# Reading a nanobody interface on a Pseudomonas cold shock domain

The starting design is a 125-residue nanobody set against a strand-rich surface of a cold shock domain-containing protein from Pseudomonas, possibly just one domain of that protein. All structures and binding outcomes here are computed, and none is an experimental measurement.

Target: MVTGTVIFFNGESGLIRPEAGGDDISVSGTEIQGPGDKVLTEGQRVSYEPVLDPISKTLVATKVTPI

Starting nanobody: QVQLVETGGGLVQTGGSLRLSCKASGRTDSIYVLGWFRQAPGKERDFVAKIRVGNGRTTYADSVKGRFTISRDNASNMVYLLMNNLKPEDTAVYYCAAIAAIGITPYGTIFKWYWGQGTQVTVSS

Numbering is sequential along each chain. Target residues are marked as such, and all others belong to the nanobody.

Target F8 is surrounded by Y32 and V33 of CDR1, R52 of CDR2, and I99 and F111 of CDR3. K50 and R52 form salt bridges with target E42. Elsewhere in CDR3, T105 rests on target D53, Y107 lies against target V60 and T62, and W113 covers target I7 and hydrogen-bonds to target D24. Each mutant is made from and compared with the reference, the best design so far.

## Around target F8 and D53

How does V33A+R57Y+T105L compare with the start? Predicted affinity falls, and the mutant has no reliable pose. Alanine may reach target F8 less well than V33, while leucine puts a greasy group beside acidic target D53. R57, in CDR2, has no stable contact to lose. The effects cannot be separated.

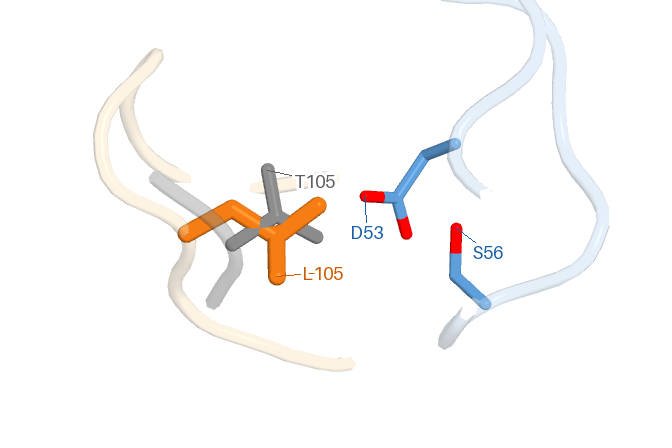
T105L is shown near target D53 and S56, with the old side chain gray, the new one orange and target residues blue, as in all the close-ups. The close-ups each come from a single predicted structure, whose polar contacts are dashed; only those that persist from model to model count as bonds in the text.

What does Y32V+I110L+F111I do? It is predicted to weaken binding, leaving the pose uncertain. In the reference, Y32 and F111 both lie against target F8, whereas I110 only grazes the target. Branched aliphatic groups may replace those rings poorly.

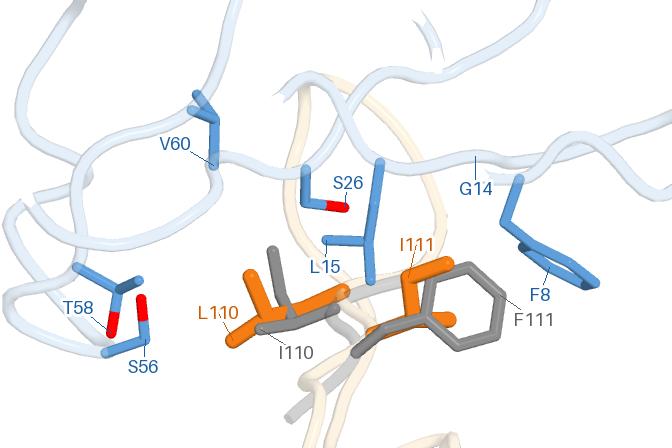
F111I and I110L are shown with target F8, G14, L15, S26 and V60.

And Y32L+I99V+F111Y? This mutant is predicted to bind more weakly, with no dependable pose. All the replaced residues touch target F8. Valine shortens the side chain at 99, leucine removes the ring at 32, and tyrosine adds a hydroxyl at 111, any of which could disturb the fit.

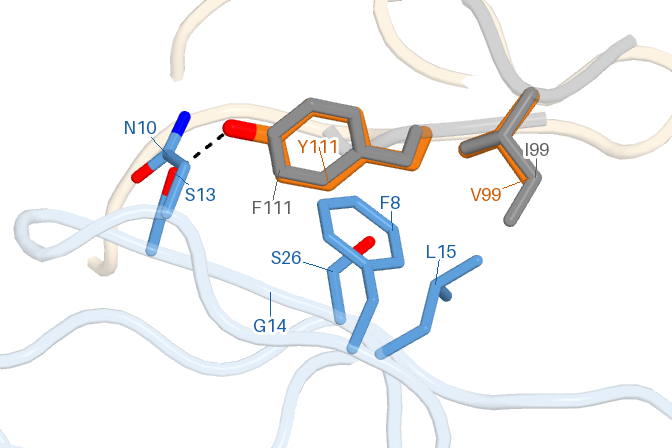
F111Y and I99V are shown with target F8, S13, G14 and L15.

How does T105D+T109A fare? It is computed to be unfavorable, and its placement is unresolved. Aspartate at 105 could repel target D53. T109 bonds to target S13 through its backbone, which alanine retains, so the contacts say less about that mutation.

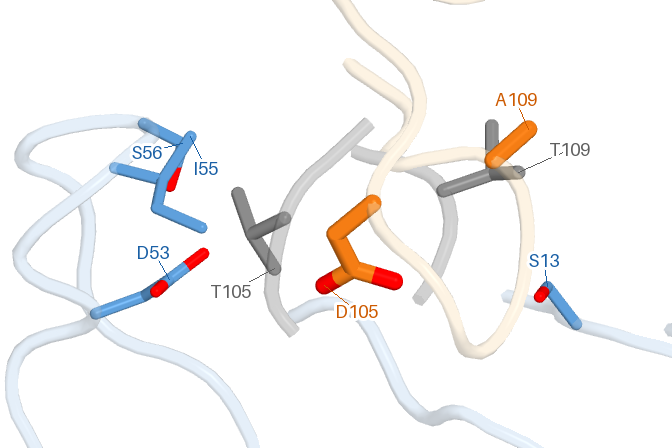
T105D and T109A are shown with target S13, D53, I55 and S56.

## CDR2 and CDR3 beside target F8

What follows from R52T alone? Predicted affinity is essentially unchanged, and the start remains the reference. Threonine gives up the arginine's packing on target F8, its hydrogen bond to the target F9 backbone and its salt bridge with target E42. T109 also loses its bond to target S13. The arginine's exposed polar contacts may barely repay the cost of displacing water and immobilizing a long side chain.

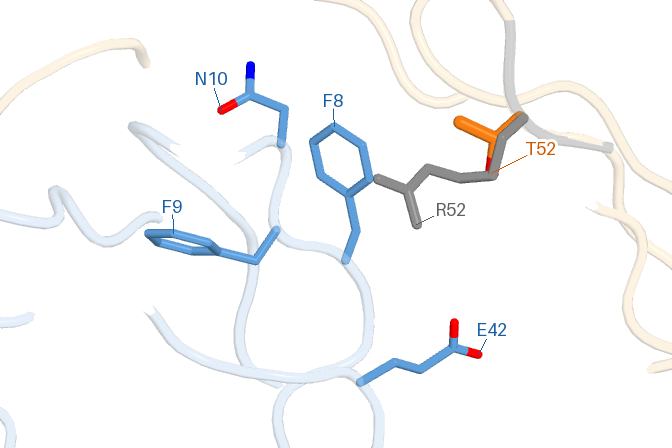
R52T is shown with target F8, F9, N10 and E42.

What about R52I+Y107F+I110Y? The combination is predicted to diminish binding and yields no trustworthy pose. Since R52 seems dispensable, suspicion leans toward CDR3, where Y107 loses its hydroxyl and a large ring enters position 110, near target S26 and V60. Neither change is isolated.

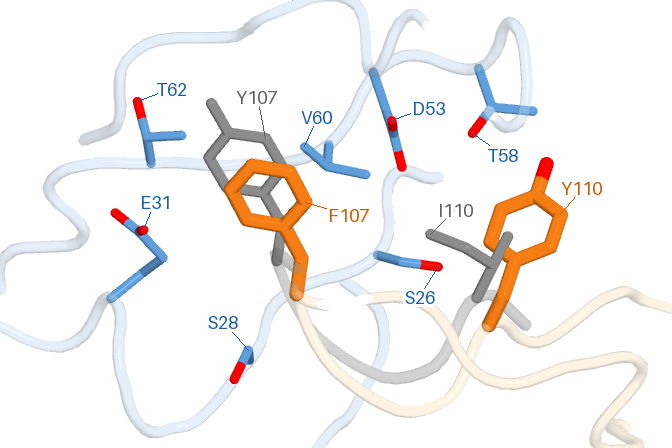
Y107F and I110Y are shown with target S26, S28, E31, V60 and T62.

Where does R52G+F111S+K112G lead? Predicted affinity rises, and this mutant becomes the reference. G52 gives up the arginine's contacts. S111 loses the ring's packing on target F8 but keeps contact with target L15 and the backbone bond to target S26, adding side-chain and backbone hydrogen bonds to target S13. G112 brushes target L15, where lysine had no stable partner.

Nearby, Y107 gains packing on target V51, T109 on target S13 and I110 on target S26. Smaller residues may let CDR3 settle closer to the strands, though credit belongs to the set.

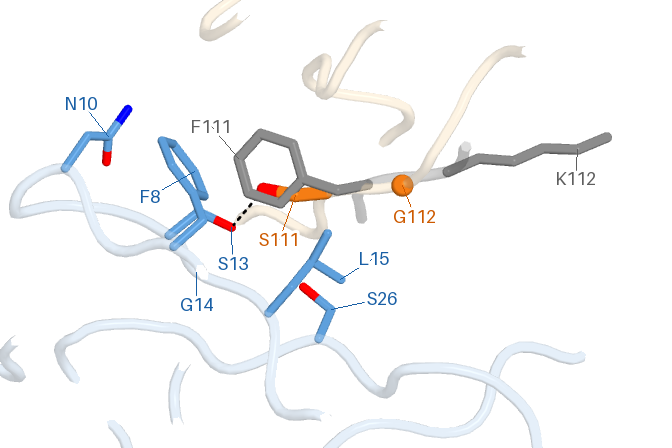
F111S and K112G are shown with target F8, S13, G14, L15 and S26.

## CDR3 along target S13, L15 and S28

How does I110L+G112N affect this reference? Predicted affinity falls sharply, and no convincing pose emerges. I110 now sits against target S26 and T58, where leucine's different branching may fit poorly. Asparagine also adds bulk where G112 approaches target L15.

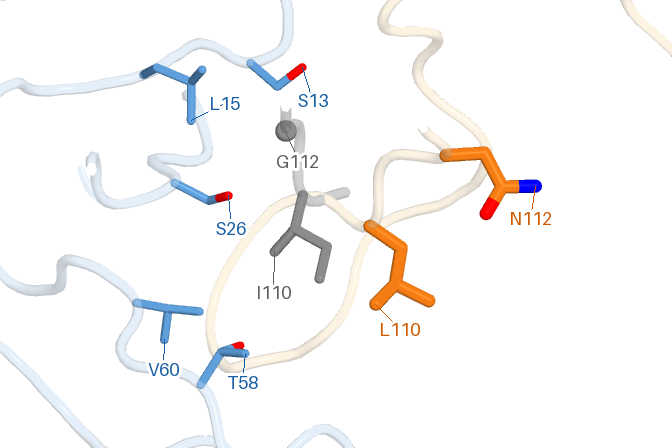
I110L and G112N are shown with target S13, L15, S26, T58 and V60.

What is the effect of G108F? It is computed to be highly unfavorable, with the pose in doubt. G108 makes only glancing contact with target S28, yet this single mutation is enough. There may be no room for a ring, or the loop may need a backbone shape that glycine adopts most easily.

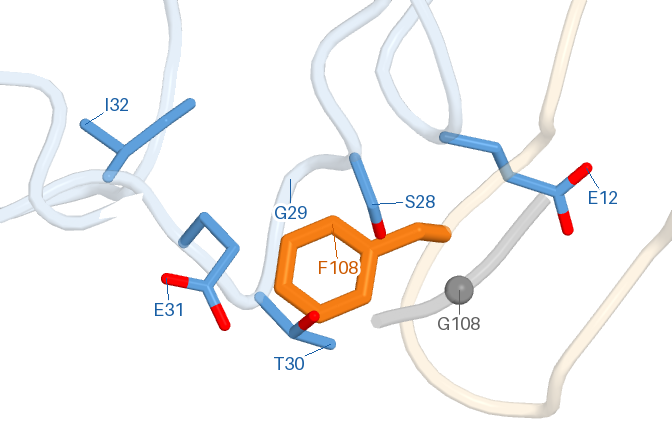
G108F is laid onto the earlier design's pose near target E12, S28, T30 and E31.

What happens with T109N? Predicted binding holds about level, so the reference stays. Threonine's packing and backbone bond at target S13 give way to light contacts around target E12, S13 and S26. S111 loses its backbone bond to target S13 and its packing on target L15, but gains a bond to the target G14 backbone. The polar network appears able to rearrange at little cost.

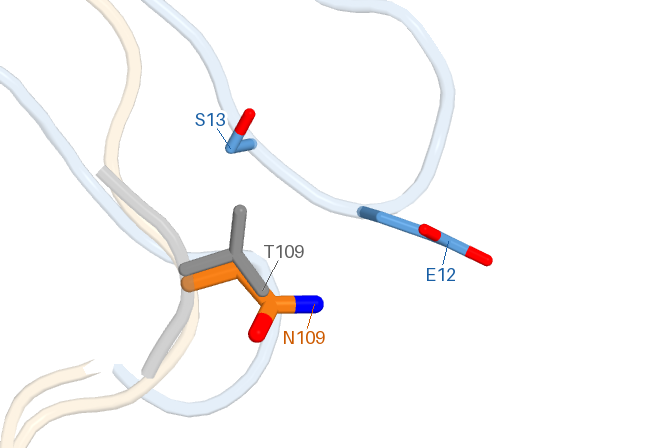
T109N is shown with target E12 and S13.

How does I99T+G112H turn out? It is predicted to bind far more weakly and cannot be placed with confidence. Threonine brings a hydroxyl to the nonpolar contact with target F8 and L15, while histidine may crowd target L15. Either could be responsible.

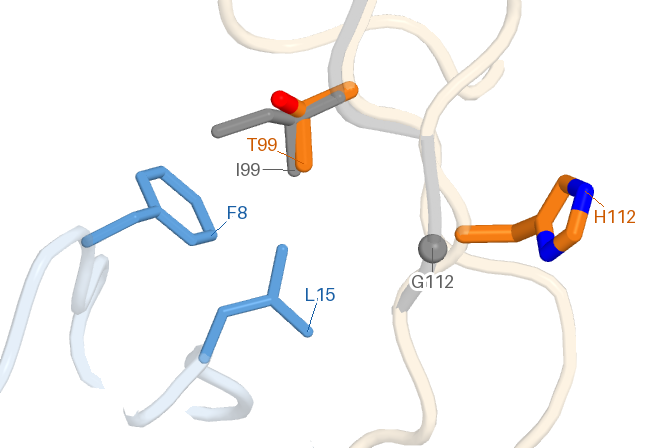
I99T and G112H are laid onto the earlier design's pose beside target F8 and L15.

And G108N+G112Y? Predicted affinity falls steeply, again without a reliable pose. The glycines lie near target S28 and L15, respectively. Their sparse contacts may mark places where the loop has little space for side chains.

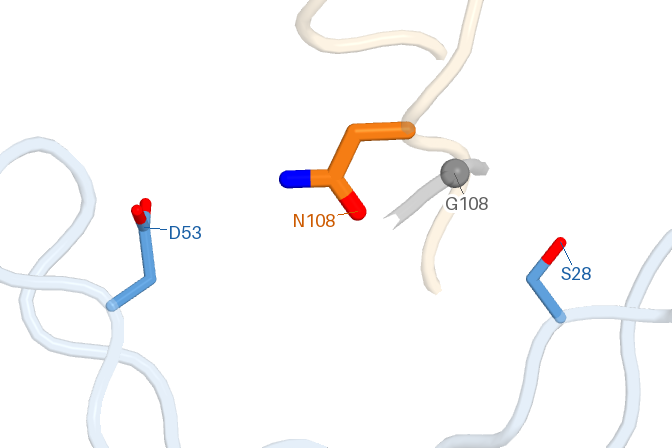
G108N is laid onto the earlier design's pose near target S28 and D53.

## Around target E42, F8 and S13

What does K50Y change? It is predicted to weaken binding. The lysine's salt bridge with target E42 becomes a hydrogen bond from neutral tyrosine. With R52 already gone, this suggests that the remaining positive charge beside target E42 is useful.

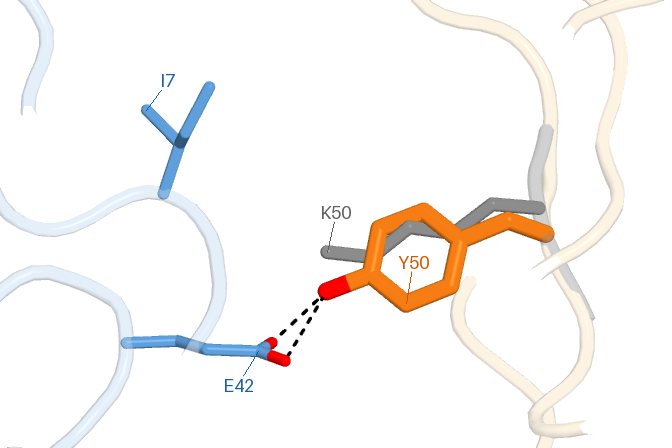
K50Y is shown with target I7 and E42.

How about V33Y+T105K? The pair is predicted to diminish binding greatly, and the pose is uncertain. Tyrosine may overfill the space where V33 meets target F8. Lysine would complement target D53 in charge, but may be too long for position 105.

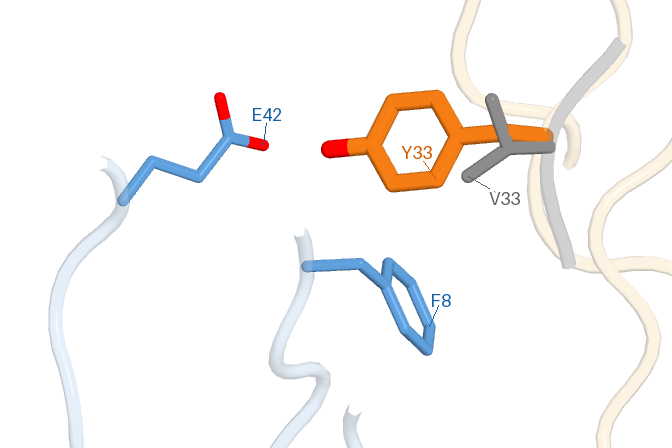
V33Y is laid onto the earlier design's pose near target F8 and E42.

What does S111D do? It is computed to be strongly unfavorable, with no secure pose. Serine hydrogen-bonds to target S13 while lying against target L15. Aspartate cannot donate the same side-chain bond, and partly burying its charge beside a leucine is probably costly.

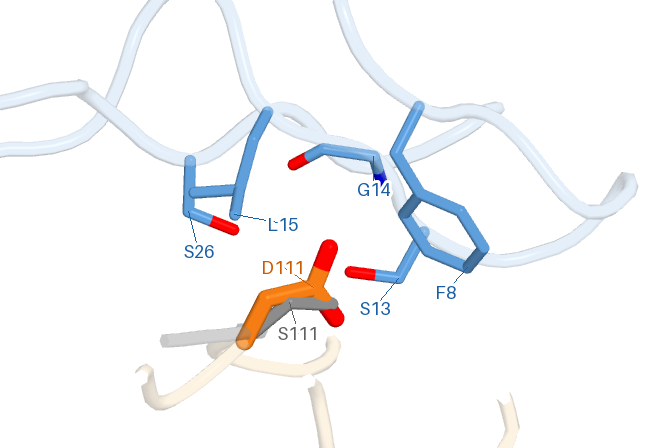
S111D is laid onto the earlier design's pose among target F8, S13, G14, L15 and S26.

## The target D53 edge and the neighboring strands

How does N55G+T105S compare? It is predicted to strengthen binding and becomes the reference. Position 55, in CDR2, has no stable target contact before or after. S105 rests on target D53 as threonine did, and I110 gains packing on target V60. Losing a methyl group may let the loop shift slightly, but the contacts do not reveal which mutation matters.

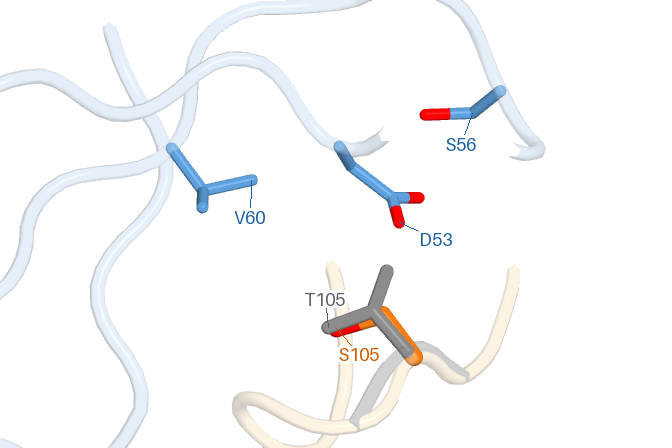
T105S is shown with target D53, S56 and V60.

What comes of Y32M+S105R+G108S? Predicted affinity falls markedly, and the placement is doubtful. Methionine removes a ring from target F8, arginine adds bulk beside target D53, and serine replaces the glycine near target S28. The result fits the other substitutions at 108 without singling that position out.

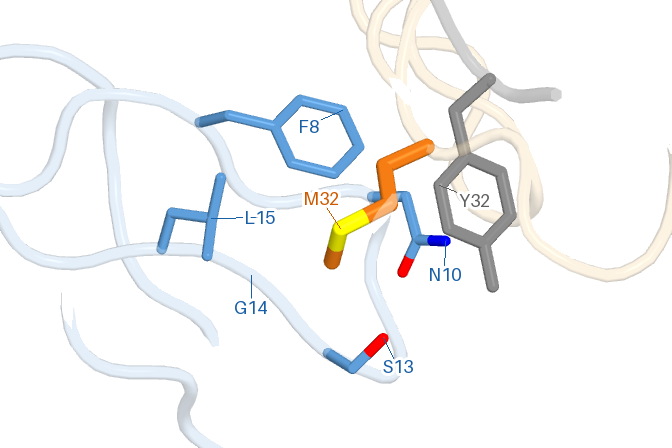
Y32M is shown with target F8, N10, S13, G14 and L15.

What if G55N+S111F+G112K restores these starting residues? The mutant is predicted to bind much more weakly. F111 regains packing on target F8 but lacks serine's hydrogen bonds to target S13, while N55 and K112 find no stable partners. Y107 loses a backbone bond to target S28, and T109 loses its hold on target S13.

New contacts from Y32 to target N10, K50 to the target I7 backbone and P106 to target I55 evidently do not compensate. Close seating of CDR3 seems to count for more than extra aromatic packing.

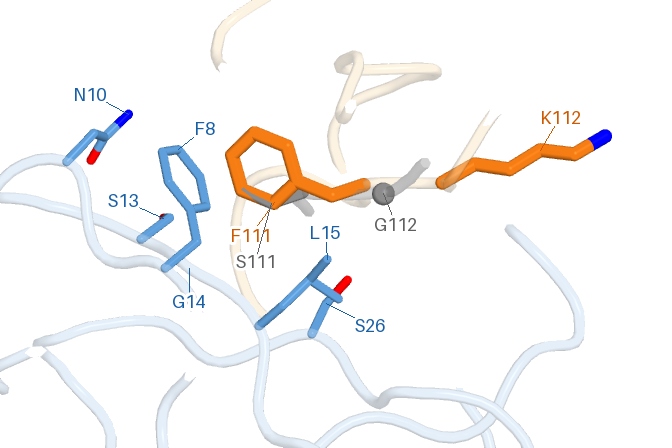
S111F and G112K are shown with target F8, S13, G14, L15 and S26.

What is the result of P106R? It is predicted to boost binding and is carried forward. Proline only skims target D53. Arginine forms a salt bridge and a backbone hydrogen bond with it, and lies against target P54. Both the positive charge and the backbone NH, which proline lacks, plausibly help. The predicted gain comes despite Y107 losing contact with target V51, and T109 and S111 losing backbone bonds to target S13.

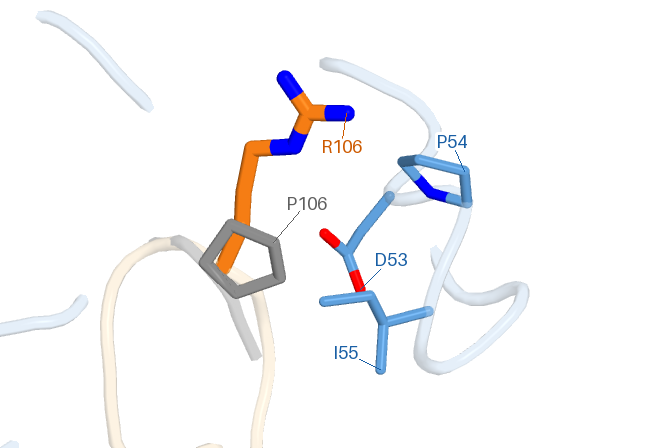
P106R is shown with target D53, P54 and I55.

## What this target wants from a binder

The best design carries R52G+N55G+T105S+P106R+F111S+K112G. It is predicted to bind far more tightly than the start, with moderate confidence in the modelled interface.

Final nanobody: QVQLVETGGGLVQTGGSLRLSCKASGRTDSIYVLGWFRQAPGKERDFVAKIGVGGGRTTYADSVKGRFTISRDNASNMVYLLMNNLKPEDTAVYYCAAIAAIGISRYGTISGWYWGQGTQVTVSS

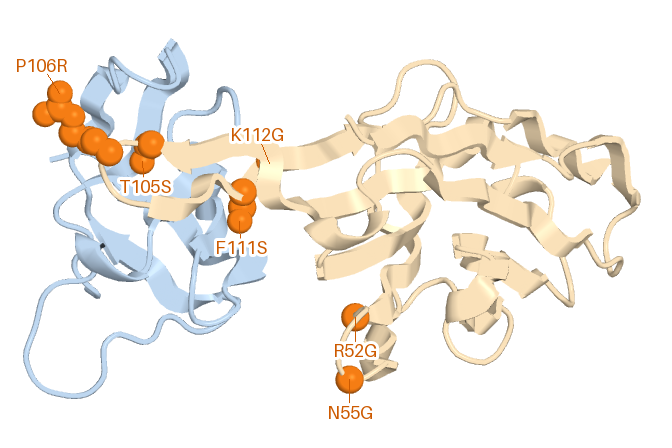
The final complex shows the target in pale blue, the binder in pale orange and the side chains that differ from the start as orange spheres.

The predictions favor nonpolar cover for target F8 and L15, supplied by Y32, V33 and I99, with W113 over target I7, L15 and D24. I110 fits against target S26 and V60, while Y107 lies on target E31, V60 and T62 and bonds through its backbone to target S28 and T30. These roles rest mainly on modelled contacts, since none of these positions is mutated alone.

Positive charge is favored at particular sites: K50 facing target E42 and R106 facing target D53. Arginine at 52 appears unnecessary. Along CDR3, the predictions favor small residues, with serine at 105, glycine at 108 and 112, and a neutral serine at 111 that can hydrogen-bond to target S13. Position 109 tolerates either threonine or asparagine.

The clearest changes to avoid, each computed to be unfavorable alone, are a ring at 108, aspartate at 111 and tyrosine in place of K50. Larger or charged residues at 105 and side chains at 112 are also disfavored, though only in combinations.